# Nanobody mutations at the surface of a peptidyl-prolyl isomerase

The target is a peptidyl-prolyl cis-trans isomerase, or possibly one domain of it, from unclassified Candidatus Saccharibacteria. The binder is a 126-residue nanobody. All structures and binding effects here are computed, not measured.

Target sequence: MPEFTPVGDVSELQATDKTVGDGQTAAENSNVIVQYIGALASNGIIFDTSLDTDQPAAFNLNEVIPGFRQGIIGMKVGGTRQILIPSDLGYGEQGTTGIPPNSDLVFTVSLLNVSN

Starting nanobody: DVQLVESGGGLVQAGGSLRLSCAASGFTFSNYPMYWGRQAPGKGREWVSGIRPKGSFTAYASSVKGRFTISRDNAKNTLYLQMNNLKPEDTALYYCVKAANKYRVYRPGEDDFDYWGQGTQVTVSS

Backbone model:
């Protein structure tokens, strides 16, 4: 994962703005259009991204994992944010296909559009 | 209709190599993650490897990392698995799998695997 140094345990959600946007603000139930990269926080291995599809990803924030949703709330369009997600706000103790149990996550998210 | 047709399986001695192929049709192949899965005799289905839509990122089960290489050719709608240094425990029916979603950030569910091919048998003798 570019510009990311692997970390140990992530005990709580942490969000760090690389760029603060000046557009609409994402809210709890927003539909968002994003570009993102998601990786395992412990080793930086990418497990998900929108950068390798034909167009940016569109989500309703109610349909995504809690940490991704919480980390995007408060972003403004035009912004880019790094979000560290503890495993209990991600895929938990069970993990999922290709993501080990108790995996902490890191996302870099650029917010391209919001509709509320 | 989605179709996934695996080929390239066979009988091989331990330490040998095989290359599996999967011909895909009925969906925009280049927009979806693809997986290889397998089912050994008497066991459940196991995820083996995954690849992102453009082939830029790959992932492997720990049991195959360093020995197996997943790749894709989006111009030919074909998924590959190069299997090197094969072991008897690699004996399984190998499946090509289309991901249910373009992205993984969705809340977890059993639907990560949308469609499985019929499989190709790999048998590794000692």

Numbering runs sequentially along each chain, and mutations always refer to the binder.

The target site includes a hydrophobic pocket (Tyr36, Phe59, Val64, Phe68, Phe107), an acidic stretch (Asp48, Asp52, Asp54) and a loop carrying Thr97. Initially, the binder's CDR3 places Val105 in the pocket, while CDR2 faces the aspartates. Each step modifies the working design, the best one so far.

## CDR2 and the center of CDR3

In step 1, the model indicates that R52N/S56G/F57V greatly weakens the interface, so the starting design stays. No reliable pose emerges. Binder Asn52 cannot reproduce the arginine's salt bridges to target Asp48 and Asp52, and valine offers less surface than phenylalanine to target Ile46 and Thr49. Either loss could contribute.

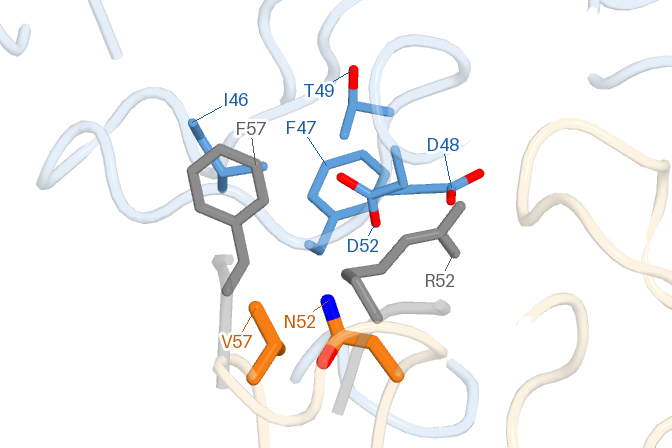
R52N and F57V near target Ile46, Asp48, Thr49 and Asp52, with old side chains gray, new ones orange and target residues blue. In every panel, a dashed line is a polar contact in that particular model; a bond that most other predictions lack is treated as absent in the text.

After K54R/R104I in step 2, predicted binding is worse than that of the working design, and the pair is dropped. Binder Arg54 lies against target Asp52 as lysine did. Binder Ile104 keeps the backbone hydrogen bonds to target Asp48 and Tyr91 but loses the arginine's contacts with Phe47 and Thr97, possibly explaining the decline.

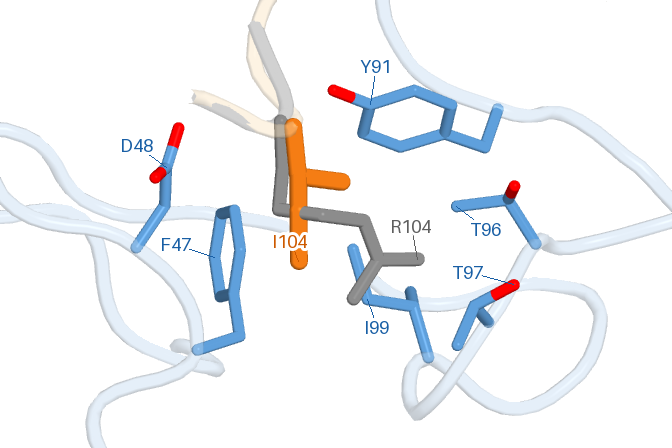
R104I beside target Phe47, Asp48, Tyr91 and Thr97.

According to the model, Y103N/R104H/F113T in step 3 sharply decreases binding and is discarded. The binder cannot be placed with confidence. Its Tyr103 had covered a broad target patch including Tyr36, Ala57 and Phe59, which a small amide probably cannot fill, although the other mutations also disturb contacting residues.

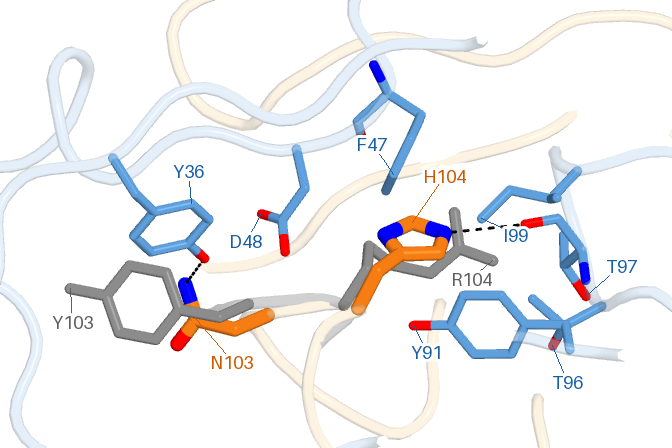
Y103N and R104H near target Tyr36, Phe47, Asp48 and Tyr91.

In step 4, S56R/F57Y/R104E is predicted to strengthen the interface, and it becomes the working design. Where serine hardly reached the target, binder Arg56 packs against Asp52 and hydrogen-bonds to it and to the Leu51 backbone. Binder Tyr57 also gains target Asp52, while Glu104 retains its backbone bonds despite the charge reversal. Broader CDR2 contact may outweigh the lost salt bridge between binder Arg52 and target Asp52.

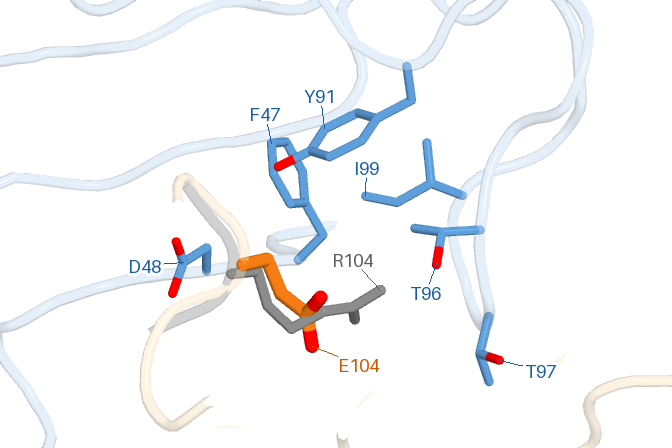
R104E beside target Phe47, Asp48 and Tyr91.

## The flanks of CDR3

Modelled binding after P108I/D114K in step 5 falls below that of the working design, which is retained. Binder Ile108 packs against target Tyr91 and Thr96, improving on proline's marginal contact, but Lys114 gives up the aspartate's hydrogen bond to target Thr97. CDR2 also loses backbone bonds to target Asp52, suggesting a shift beyond the mutated sites.

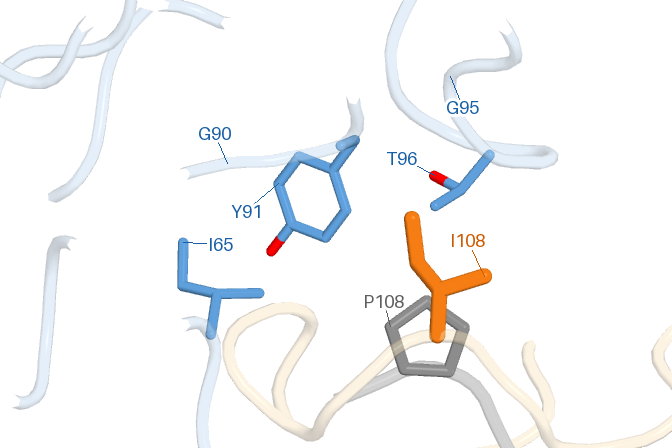
P108I near target Ile65, Tyr91 and Thr96.

The model has R56M/Y103D greatly decreasing binding in step 6, so neither mutation is kept. No dependable pose remains. Methionine lacks the hydrogen-bonding groups of binder Arg56, and aspartate replaces the ring of Tyr103 with a negative charge near an already acidic target surface. Both are plausible liabilities.

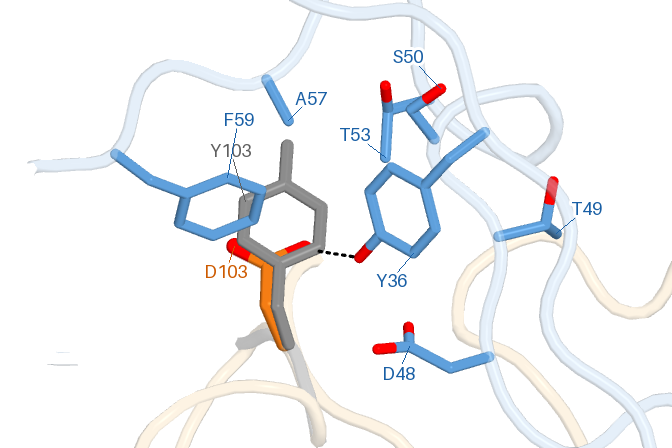
Y103D near target Tyr36, Asp48, Thr53 and Phe59.

## Opposite the acidic stretch

In step 7, R52Y/Y57K/P108M severely weakens the computed interface and is set aside. Without a trustworthy pose, the cause is uncertain. The mutations remove both binder Arg52's salt bridge to target Asp48 and the Tyr57 ring that rested on target Ile46, Thr49 and Asp52.

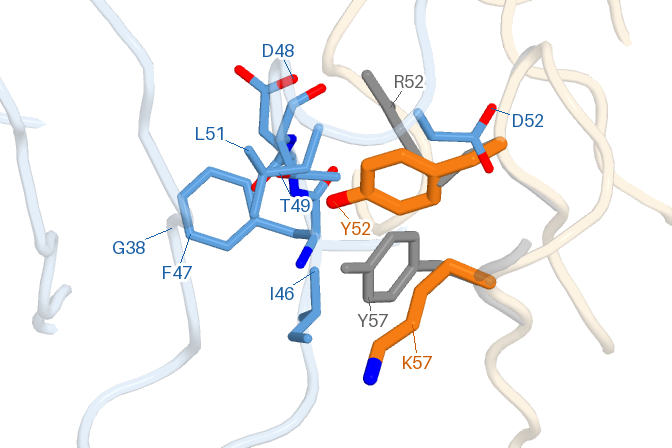
R52Y and Y57K, overlaid on the earlier design's pose, near target Ile46, Asp48, Thr49 and Asp52.

Predicted binding after R52H/R107F in step 8 is far worse, leaving the working design unchanged. Again the placement is unreliable. A ring may fit poorly at binder position 52, but the variant also replaces Arg107, which packed against target Val64 and paired its backbone with that of Glu63.

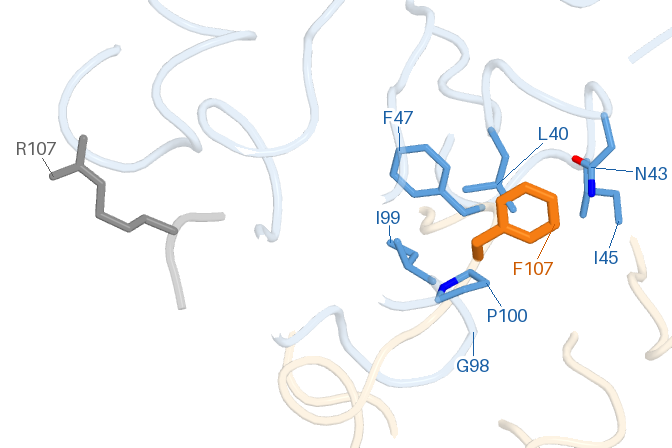
R107F, overlaid on the earlier design's pose, with target Leu40, Ile45, Phe47 and Ile99.

According to the model, R52L/K54R/Y106Q in step 9 increases binding, and all three mutations carry forward. Binder Leu52 packs against target Asp48 and Asp52 without a salt bridge, so a charge there appears dispensable. Binder Arg54 loses lysine's salt bridge to target Asp54, but Arg56 gains one. Binder Gln106 keeps target Phe59 and releases Glu63. These exchanges do not clearly explain the gain.

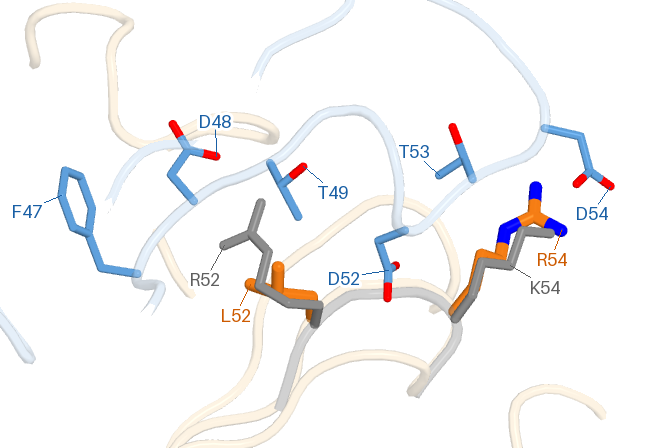
R52L and K54R facing target Asp48, Asp52, Thr53 and Asp54.

## Around target Phe47 and Tyr91

In step 10, R54K/E104M/Q106Y leaves the modelled interface about as strong as before and is not adopted. The two reversions restore binder Lys54's salt bridge to target Asp54 and Tyr106's contact with target Glu63, while Met104 reaches target Ile99. The added contacts bring no evident net benefit.

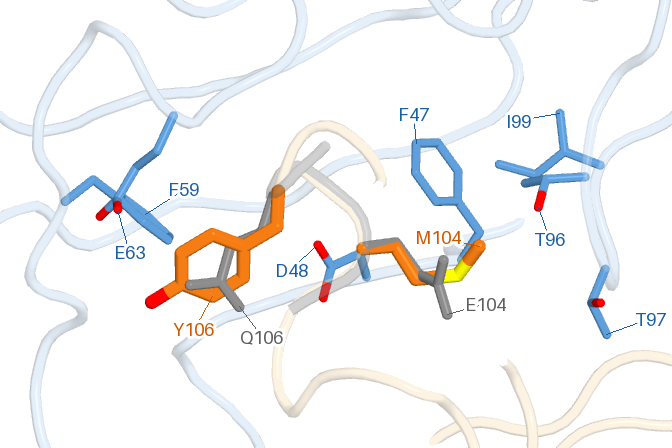
E104M and Q106Y near target Phe47, Phe59, Glu63 and Ile99.

With E104I alone in step 11, predicted binding surpasses that of the working design, and the mutation is kept. Position 104 retains the same partners, and binder Val105 gains packing against target Ile65. Removing a negative charge beside target Asp48 probably helps. Unlike in step 2, isoleucine here replaces glutamate and maintains contact with target Phe47.

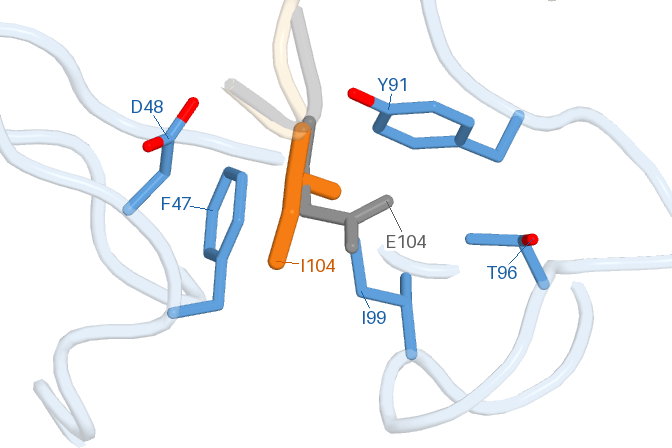
E104I beside target Phe47, Asp48 and Tyr91.

The model indicates that R56Y/Y57A/Y103R in step 12 greatly decreases binding, and the variant is dropped. Binder Tyr56 loses the salt bridge to target Asp54, and Ala57 touches only target Ile46. Binder Arg103 hydrogen-bonds to target Thr49 and Thr53 but no longer covers Tyr36 or Ala57. The new polar contacts seem a poor exchange for these combined losses.

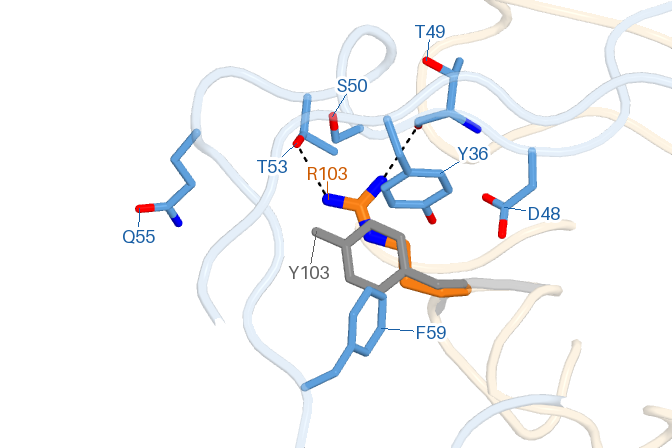
Y103R near target Tyr36, Thr49, Thr53 and Phe59.

In step 13, I104W is predicted to weaken the interface greatly, so isoleucine stays. Tryptophan keeps the existing contacts and adds target Ile99 and the Thr97 backbone, while binder Arg107 loses its hydrogen bond to the target Asn62 backbone. The contacts hardly explain so large a drop; the rigid, bulky ring may strain the loop's fit.

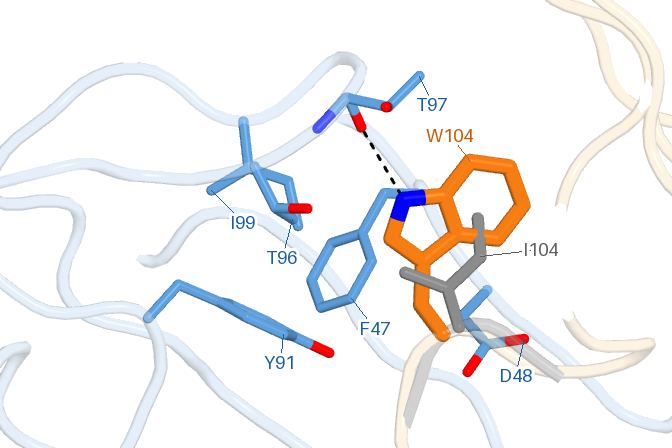
I104W among target Phe47, Asp48, Thr97 and Ile99.

Computed binding after I104G in step 14 is on par with that of the working design, which remains in place. Glycine loses packing against target Phe47 and Asp48, and binder Val105 releases target Ile65, yet the backbone bonds to Asp48 and Tyr91 persist. Position 104 therefore appears to contribute mainly through its backbone.

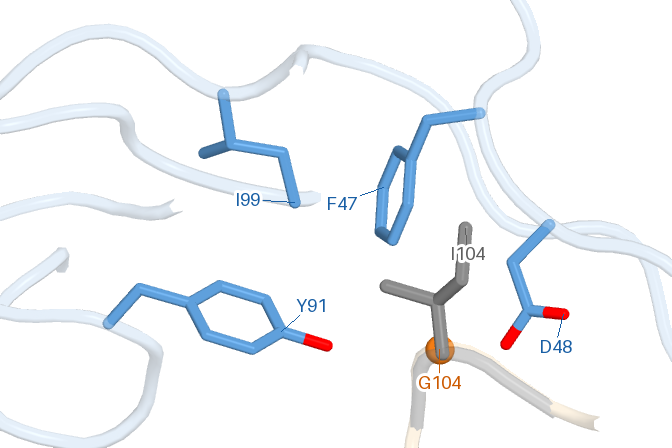
I104G beside target Phe47, Asp48 and Tyr91.

## The pocket and the interface edges

According to the model, Y57S/R107A in step 15 sharply decreases binding and is not retained. Binder Ser57 hydrogen-bonds to the target Ile46 backbone but loses Thr49 and Asp52. Binder Ala107 abandons the arginine's hydrogen bonds and packing along target Asn62 to Ile65. Shortening both side chains likely loosens two separate edges of the interface.

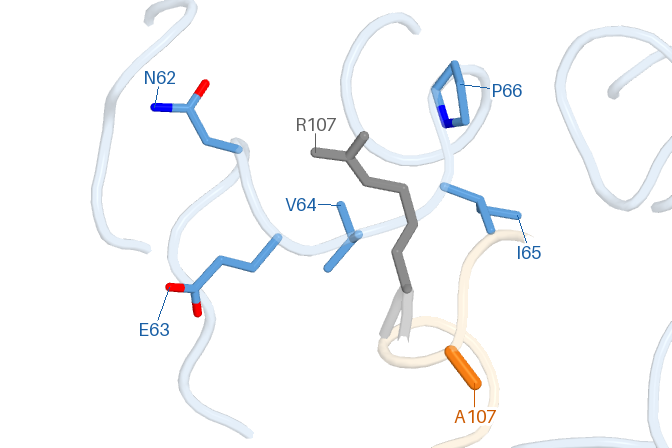
R107A beside target Asn62, Glu63, Val64 and Ile65.

In step 16, P53L/I104T strengthens the predicted interface and enters the working design. Binder Leu53 packs against target Thr53 and forms a backbone hydrogen bond to Asp52, plausibly using the amide hydrogen that proline lacks. Binder Tyr57 also gains a backbone bond to that aspartate, and compact Thr104 adds packing against target Tyr91. Either mutation could account for the improvement.

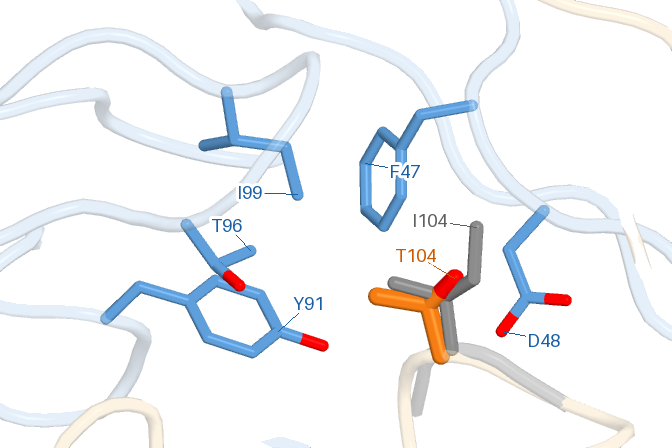
I104T beside target Phe47, Asp48 and Tyr91.

Predicted binding after L53F/T104H/V105F in step 17 is far below that of the working design, and the variant is discarded. Binder Phe53 and His104 keep most earlier contacts. Binder Phe105 meets the same pocket residues as valine but trades its backbone bond to target Asp48 for one to Tyr91, while Tyr103 loses target Phe59. The added rings may crowd the interface, though none is tested alone.

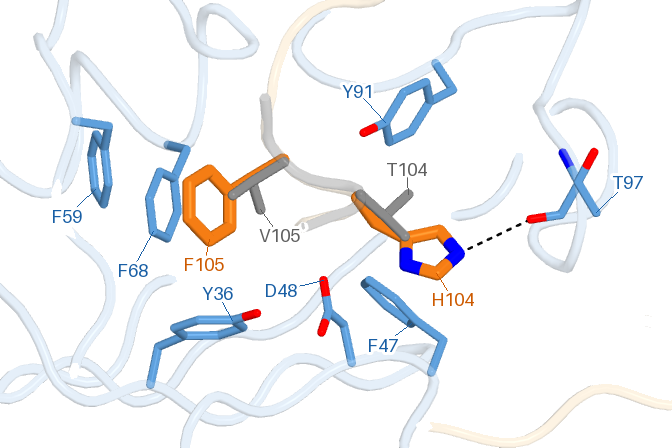
T104H and V105F near target Tyr36, Asp48, Phe59, Phe68 and Tyr91.

## What the target wants from a binder

The best design comes from step 16 and differs from the start by R52L/P53L/K54R/S56R/F57Y/R104T/Y106Q. Its interface is modelled with confidence, and its predicted binding is far better than the starting nanobody's.

Final nanobody: DVQLVESGGGLVQAGGSLRLSCAASGFTFSNYPMYWGRQAPGKGREWVSGILLRGRYTAYASSVKGRFTISRDNAKNTLYLQMNNLKPEDTALYYCVKAANKYTVQRPGEDDFDYWGQGTQVTVSS

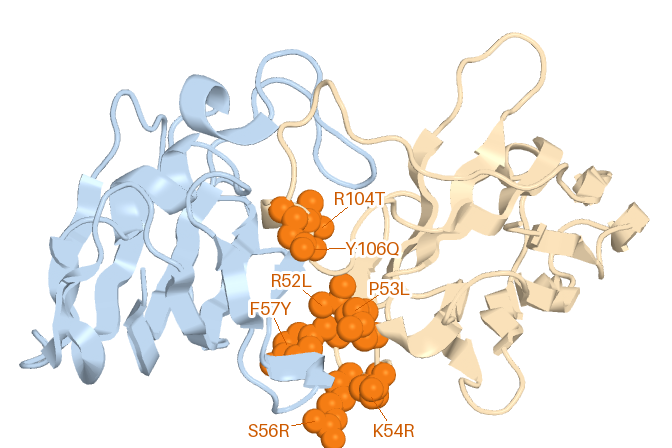
The final complex, with the target pale blue, the binder pale orange and side chains that differ from the start as orange spheres.

In CDR3, the predictions favor a compact hydrophobic Val105 in the target's pocket, with aromatic Tyr103 covering target Tyr36, Ala57 and Phe59. Binder position 104 should preserve its backbone bonds to target Asp48 and Tyr91, and threonine or isoleucine suits it. Binder Arg107 and Asp114 appear worth keeping for their hydrogen bonds at the edges.

In CDR2, the predictions favor backbone hydrogen bonds converging on target Asp52, leucines at binder positions 52 and 53, a basic residue at 54, Arg56 paired with target Asp54, and aromatic Tyr57 over target Ile46 and Thr49.

The clearest things to avoid are tryptophan at binder position 104 and, less strongly, glutamate there. Variants that remove the ring at 57 or 103, or introduce one at 52 or 105, also fare poorly in the predictions, although each carries other mutations that may share the responsibility.